Client: The target is a CdiI immunity protein domain-containing protein from Budviciaceae, possibly just one domain of it: MKTENINYLLSAYFHQDWRCEAQNDDEIIMHFKKAETQQTINELKEELNSLLASNQELTREFIIENDGYYNPEYGGLTIREWLARLLQLLN

The starting binder is a nanobody, numbered sequentially along its chain: QVQLVESGGGLVQAGGSLRLSCAASGSVGRILKMGWYRQAPGKQREVVATSFSGGGTFYADSVKGRFTISRDNDKNTVDLQMNNLKPEDTADYYCRALDRVARHTAEHYWGQGTQVTVSS

This is the structural model for those sequences.
């Protein structure tokens, strides 16, 4: 299962200092959509769809393994719920 | 490992201009983004501008319209053209790069910093 663009999103946009660039995940996704090609956006959406359709356990360790520094629990979301939210925001 | 070297800092009068440059060297993989952060005395380090590998840019609200970031992917350099400088732009400016070294591994690198002083 491909997760290269998920890793890119988390490491490059939800990075250690993301609060210096955005107030929330919605703004981060807005920046991603503005900065990246439609091809990259589409590939990311395909990766998220495949991951969410799988039985893979999705915990905070998934975020950490992909160098992400955003905590979805601030909004009361599980990791799976948060990734589904990101997919919605990418539309 | 990647090394980042900044240049172009200095002393300038308010309203003036400076151009900062940062070069990445060493075992460079695929640089996903390069950008500039700054830290004034007694303040937290903050992002100034970022250039992403896909061509997009991000600017802090305080510098929009005055600063321009540009990137040369062939040379792995990023420049920051700073116009209409104000005393509040006085800070140490740091280059930062995010370098992808493997499928699930990216590493952050910081430069040593270059001082910008804007006098009134």
């Amino acid at each position: 299962m491909k997760t290269e663009n998920i890793n890119y999103l988390l490491s490059a946009y939800f990075h250690q200092d993301w609060r210096c660039e955005a107030q929330n995940d919605d703004e981060i996704i807005m920046h991603f959509k503005k900065a990246e090609t439609q091809q990259t956006i589409n590939e990311l959406k395909e990766e998220l769809n495949s991951l969410l359709a799988s039985n893979q356990e999705l915990t905070r360790e998934f975020i950490i393994e992909n160098d992400g520094y955003y905590n979805p629990e601030y909004g009361g979301l599980t990791i799976r719920e948060w990734l589904a939210r990101l997919l919605q925001l990418l539309n | 490992q990647v090394q980042l070297v900044e240049s172009g800092g200095g002393l300038v009068q308010a309203g003036g201009s400076l151009r900062l440059s940062c070069a990445a060297s060493g075992s460079v993989g695929r640089i996903l983004k390069m950008g500039w952060y700054r830290q004034a005395p007694g303040k937290q380090r903050e992002v100034v501008a970022t250039s992403f590998s896909g061509g997009g840019t991000f600017y802090a609200d305080s510098v929009k319209g005055r600063f321009t970031i540009s990137r040369d992917n062939d040379k792995n350099t990023v420049d920051l053209q700073m116009n209409n400088l104000k005393p509040e732009d006085t800070a140490d400016y740091y280059c930062r790069a995010l370098d992808r070294v493997a499928r699930h591994t990216a590493e952050h690198y910081w430069g040593q910093g270059t001082q910008v002083t804007v006098s009134s």

How does it sit on the target?

Consultant: It has no reliably predicted position, so no contacts can be assigned. All structures and outcomes here are computed, and none has been checked by experiment.

Client: The first step makes G54S in the binder's CDR2 loop and R103E in CDR3. Does that weaken or strengthen the association?

Consultant: It is predicted to weaken it, so the start is kept. The edits add a hydroxyl and reverse a charge, but the placement stays uncertain and offers no explanation.

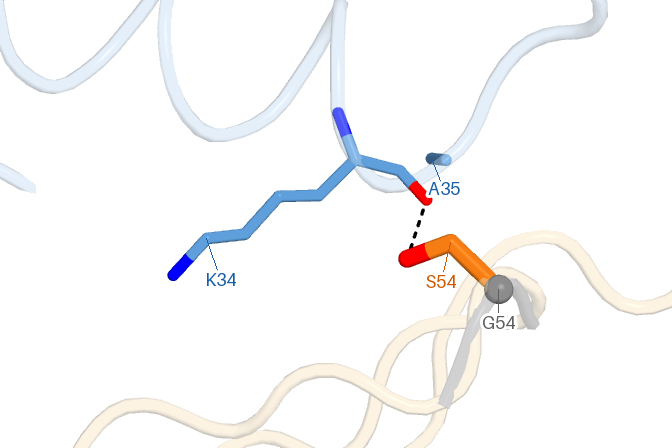
G54S near target K34 and A35, with the old binder overlaid on the new pose; old side chains are gray, new ones orange and target residues blue. Each close-up shows one of several predicted models, with close polar atoms joined by dashes; a bond that most other predictions lack is treated as absent in the text.

Client: Do G54S and R103E, joined by H104N in CDR3, give better affinity than the start?

Consultant: No, poorer predicted affinity. Adding the smaller, neutral asparagine doesn't rescue the pair or settle the binder in place.

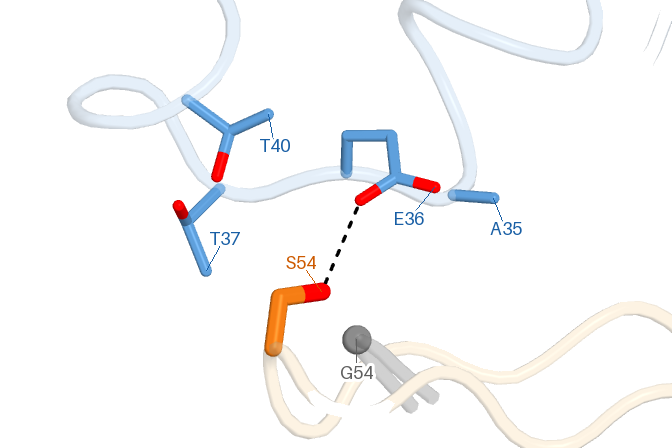
G54S with target A35, E36, T37 and T40.

Client: What about K33H in CDR1 with R96K in CDR3? Is that a weaker binder?

Consultant: Not weaker, just about equivalent in the prediction. One edit largely removes a positive charge and the other preserves one. No clear binding mode emerges, and the start stays.

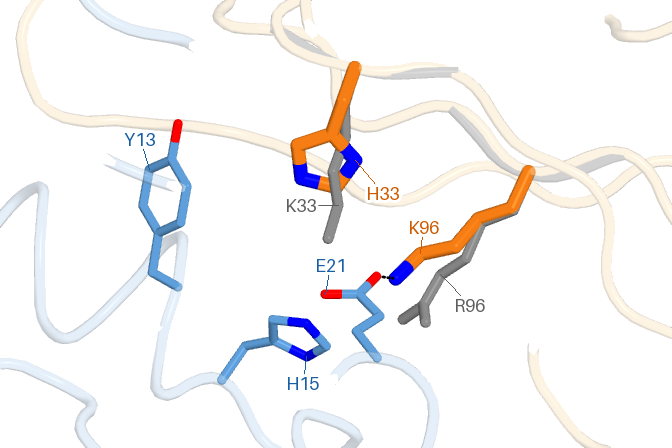
R96K and K33H near target Y13, H15 and E21, with the old binder overlaid on the new pose.

Client: Do S53E in CDR2 and H104S in CDR3 weaken or strengthen the association?

Consultant: They weaken it, as modelled, and are dropped. With no trustworthy contacts, neither the added acid nor the lost ring can be blamed.

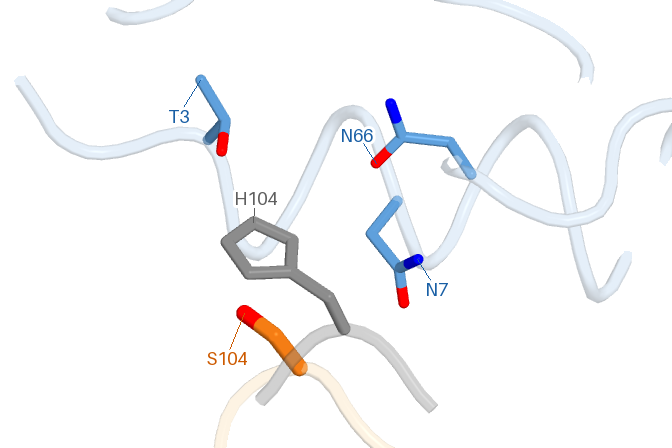
H104S with target T3, N7 and N66.

Client: Does F58W in CDR2 with R96M in CDR3 improve on the start's affinity?

Consultant: No, the expected affinity is poorer. A ring grows and a charge disappears, but the binder's position remains unresolved. The start is still the best design so far.

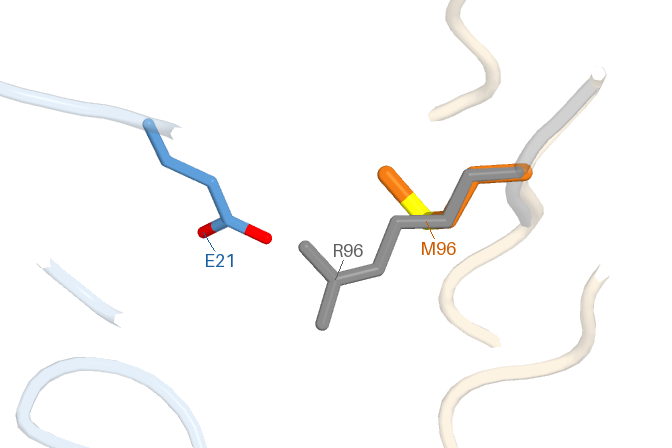
R96M near target E21, with the old binder overlaid on the new pose.

Client: Next come G54S, H104N and, also in CDR3, A106T. Do they make a weaker binder?

Consultant: Stronger, in fact, by prediction, and all three carry forward. The binder now has a defined position. Its S54 hydrogen-bonds to target Y8 and E36 and rests against Y8, while N104 lies against target E65. T106 hydrogen-bonds to target D67 through both backbone and side chain. Threonine's hydroxyl, which alanine lacks, may help anchor CDR3, though no variant tests that edit alone.

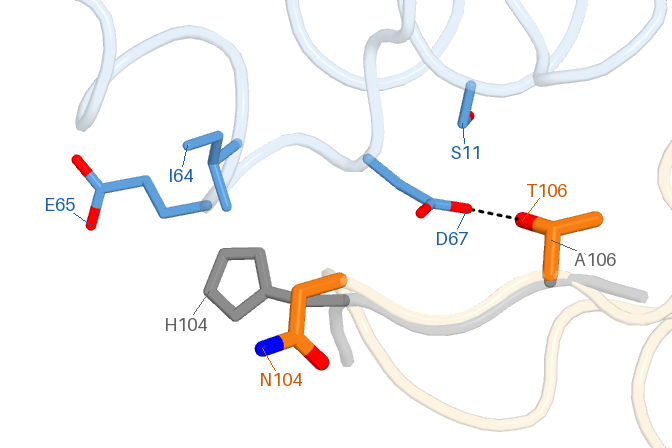
H104N and A106T near target S11, I64, E65 and D67, with the old binder overlaid on the new pose.

Client: Now G56M, T57V and F58W in CDR2. Binder G56 grazes target A35, T57 makes a backbone-to-backbone hydrogen bond with A35, and F58 leans on target H31. Is the association weakened or strengthened?

Consultant: Greatly weakened in the prediction, with no dependable placement left, so the edits are discarded. Methionine and tryptophan may be too bulky beside this target helix. Valine could still make the backbone bond, provided the loop held its shape.

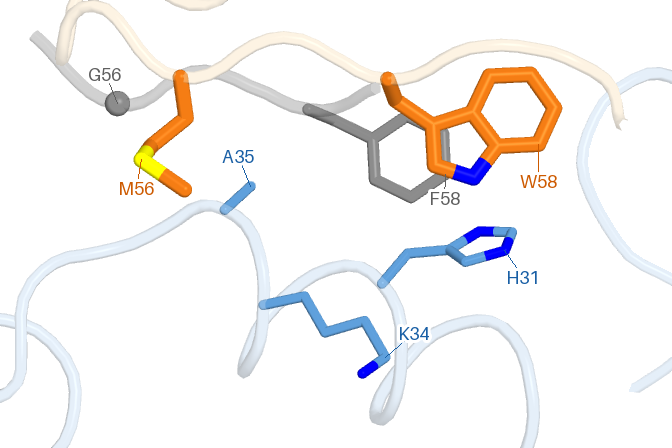
F58W and G56M with target H31, K34 and A35.

Client: Take R103P, N104H and T106A. Binder R103 hydrogen-bonds to target T3 and N66, and lies against N7, bonding to it through its backbone. N104 touches E65, and T106 bonds to D67. Is affinity better than in the best design so far?

Consultant: No, it is computed to be poorer, and the pose becomes uncertain. Proline has no backbone NH and alanine no hydroxyl, so CDR3 plausibly loses polar anchors. None of these is kept.

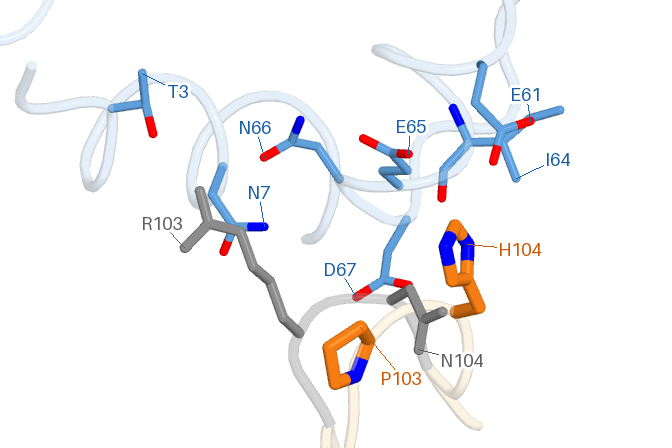
R103P and N104H with target T3, N7, E65, N66 and D67.

Client: What of K33A with R103E? Binder K33 forms a salt bridge with target E21 and hydrogen-bonds to H15 and the backbone of A12. R103 still engages T3, N7 and N66. A weaker binder?

Consultant: Yes, a far weaker one is predicted, with no settled position, and it is set aside. Alanine can't replace lysine's polar contacts, which may matter, but the charge reversal at 103 confounds that reading.

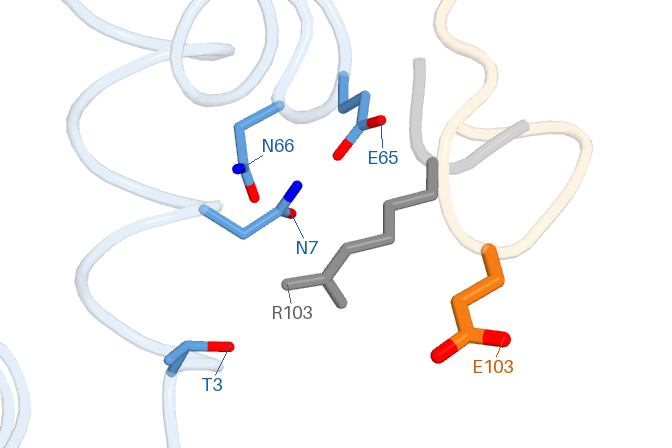
R103E with target T3, N7, E65 and N66.

Client: Then L98R, R103E and N104D, all in CDR3. Binder L98 sits against target H15, R103 by T3, N7 and N66, and N104 against E65. Do they weaken or strengthen the association?

Consultant: They are expected to weaken it sharply, and the pose is no longer reliable. Arginine may fit badly where leucine nestles, and aspartate could be repelled by E65. The best design so far is unchanged.

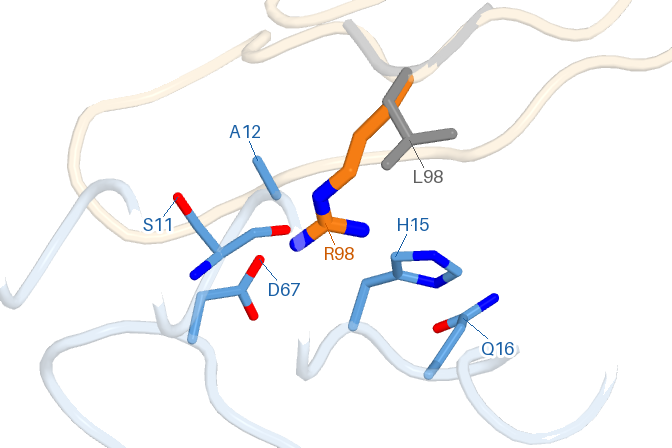
L98R near target S11, A12, H15, Q16 and D67, with the variant overlaid on the earlier design's pose.

Client: K33Y, R103P and N104H replace the binder's lysine at A12, H15 and E21, its arginine at T3, N7 and N66, and its asparagine at E65. Is affinity better?

Consultant: No, predicted affinity is much poorer and the placement is doubtful, so these go too. Tyrosine can't form the salt bridge, and proline may distort CDR3. Keeping T106 this time isn't enough.

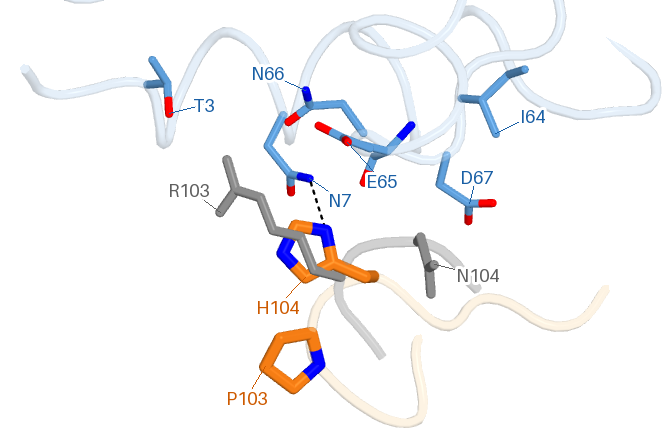
R103P and N104H with target T3, N7, E65, N66 and D67.

Client: Next is R96K with R103E. Binder R96 rests on target D17 in a salt bridge, and R103 has its bonds to T3, N7 and N66. Does this make a weaker binder?

Consultant: No, a stronger one is predicted, and both edits are retained. K96 keeps the contact and salt bridge with D17, while E103 only brushes N7. Elsewhere, binder Y37 meets target C20, V47 forms a backbone-to-backbone bond with C20, and L98 reaches A12. Binder F52 loses Y8, T57 loses its bond to A35, and N104 leaves E65.

The gain may come from this reseating, which brings in the nanobody's framework. Neither edit can take sole credit, but R103E's earlier showings clearly depend on its companions.

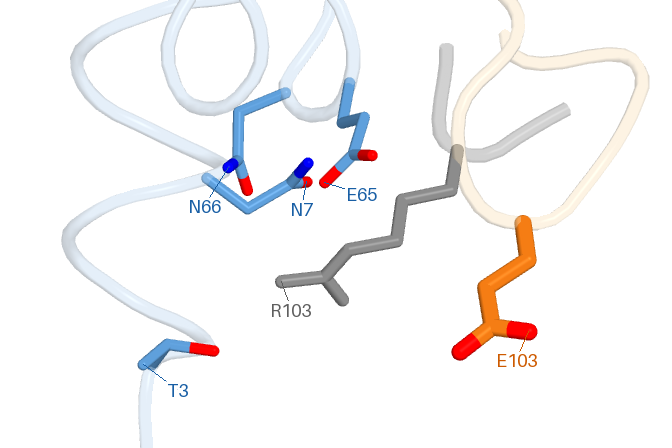
R103E with target T3, N7, E65 and N66.

Client: Now R30S and K33H in CDR1, with V101P in CDR3. Binder R30 and V101 have no lasting target contacts, while K33 engages A12, H15 and E21. Is the association weakened or strengthened?

Consultant: Greatly strengthened, as modelled, and all three carry forward. The binder shifts, and H33 hydrogen-bonds to target Y13 and E36. Binder K96 leaves D17 for a salt bridge with E21, L32 settles against Y8, and F52 moves from Y13 to K34. S54 gives up its bond to E36.

Histidine can both donate and accept hydrogen bonds, which may suit its new partners. Yet K33H with R96K made little difference to the starting design. S30 and P101 make no consistent contact but might help indirectly, proline perhaps by stiffening CDR3.

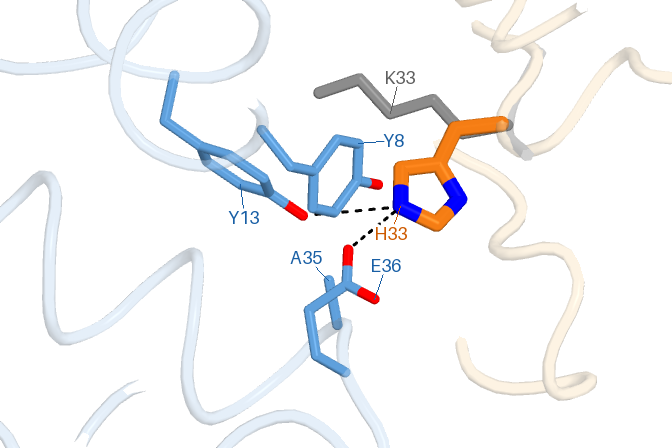
K33H near target Y8, Y13, A35 and E36, with the old binder overlaid on the new pose.

Client: Consider S54Y, E103D and T106S. Binder S54 now just skims target A35, and E103 lies against E4 despite their like charges. T106 hydrogen-bonds to S11 and fits against S11 and A12. Does affinity beat the best design so far?

Consultant: No, it is predicted to be far poorer, without a credible pose, and the edits are rejected. Tyrosine may crowd CDR2, aspartate shortens the reach at 103, and serine lacks threonine's methyl for packing. Any of these could contribute.

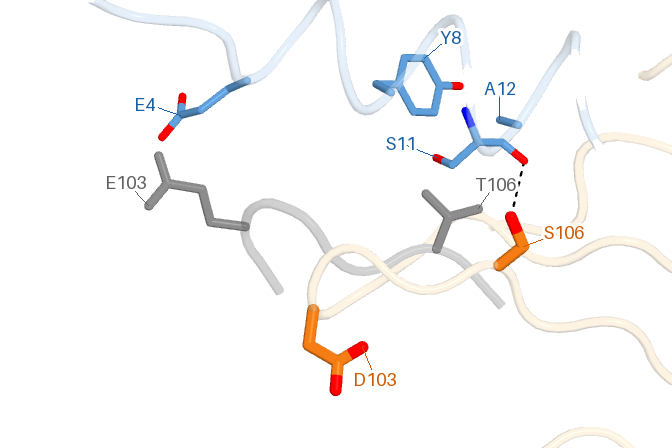
T106S and E103D with target E4, Y8, S11 and A12.

Client: What about L98F and R100Q in CDR3? Binder L98 is tucked against target Y8 and A12. R100 forms a salt bridge with E4, hydrogen-bonds to its backbone and to N7, and lies along Y8. A weaker binder?

Consultant: Yes, much weaker by prediction, with the position again uncertain, so neither stays. Glutamine can hydrogen-bond but can't pair charges with E4, and phenylalanine may overfill leucine's space against the helix.

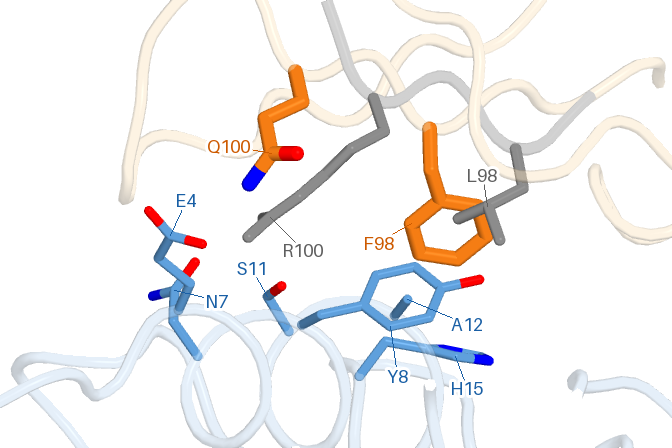
R100Q and L98F with target E4, N7, Y8, S11 and A12.

Client: S30R, K96R and E103R restore three starting residues. Binder S30 has no regular partner, K96 pairs with target E21, and E103 adjoins E4. Do they weaken or strengthen the association?

Consultant: They weaken the predicted association severely and aren't adopted. The pose shifts: R30 still has no partner, R96 only grazes H15 and E21, and R103 scarcely reaches T3 and E4. Binder H33 gains packing against Y13 and V47 against C20, but H33 loses its bond to E36, F52 loses K34, and L98 loses Y8.

Lysine may fit the E21 salt bridge better in this pose. Putting a positive charge near E4 sounds attractive, yet here it yields no salt bridge.

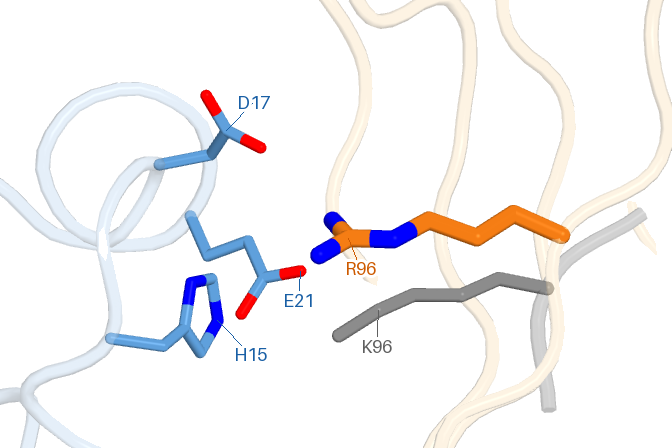
K96R with target H15, D17 and E21.

Client: Take L32V, H33F and F58Y. Binder L32 contacts target Y8, H33 bonds to Y13 and E36, and F58 rests on H31. Is affinity better?

Consultant: No, the computed affinity is far poorer, and no firm placement remains. Phenylalanine can't make histidine's hydrogen bonds, valine may fall short of Y8, and tyrosine adds a hydroxyl that may not fit. Their effects can't be separated.

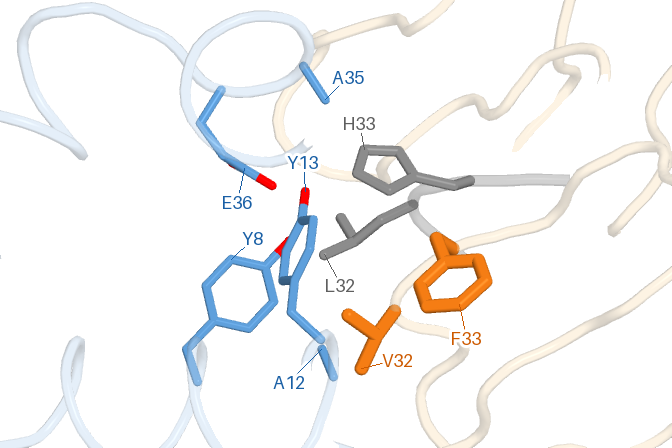
H33F and L32V with target Y8, A12, Y13, A35 and E36.

Client: Which design is best overall?

Consultant: The one combining R30S, K33H, G54S, R96K, V101P, R103E, H104N and A106T. It is predicted to bind far better than the start, with a confidently modelled interface: QVQLVESGGGLVQAGGSLRLSCAASGSVGSILHMGWYRQAPGKQREVVATSFSSGGTFYADSVKGRFTISRDNDKNTVDLQMNNLKPEDTADYYCKALDRPAENTTEHYWGQGTQVTVSS

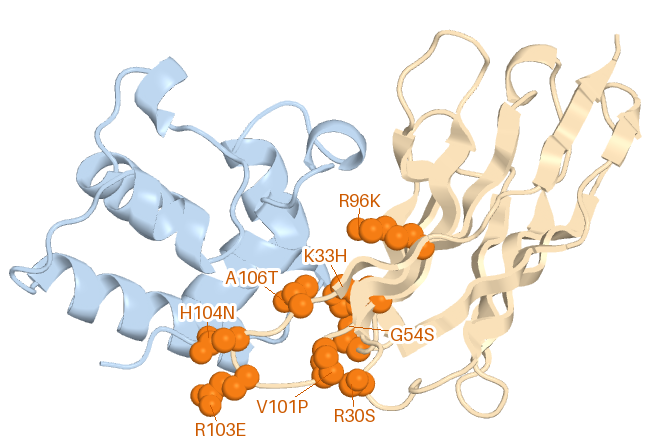
The final complex, with the target pale blue, the binder pale orange and side chains that differ from the start as orange spheres.

Client: So what does this target want from a binder?

Consultant: The predictions favor a CDR3 that follows the target's helical surface from E4 to A12. That means a positive R100 reaching E4 and N7, a compact hydrophobic L98 against Y8 and A12, and T106 offering a hydroxyl and packing at S11. Binder N104 bonds to E4 through its backbone, and H108 covers A12 and H15.

They also favor leucine at binder 32 against Y8, a hydrogen-bonding histidine at 33 for Y13 and E36, and lysine at 96 for E21. Phenylalanines at binder 52 and 58 cover target K34, A35 and H31. The framework contributes too, with Y37, Q44, R45 and V47 gripping target R19 to E21.

They disfavor combinations that add bulk at binder 54, 56, 58 or 98, strip polar groups from 33, remove the charge at 100, trim 106, or restore arginines at 30, 96 and 103. E103 remains despite its like-charged neighbor E4, which the contacts don't explain. Since every step bundles edits, these single-position preferences are inferences.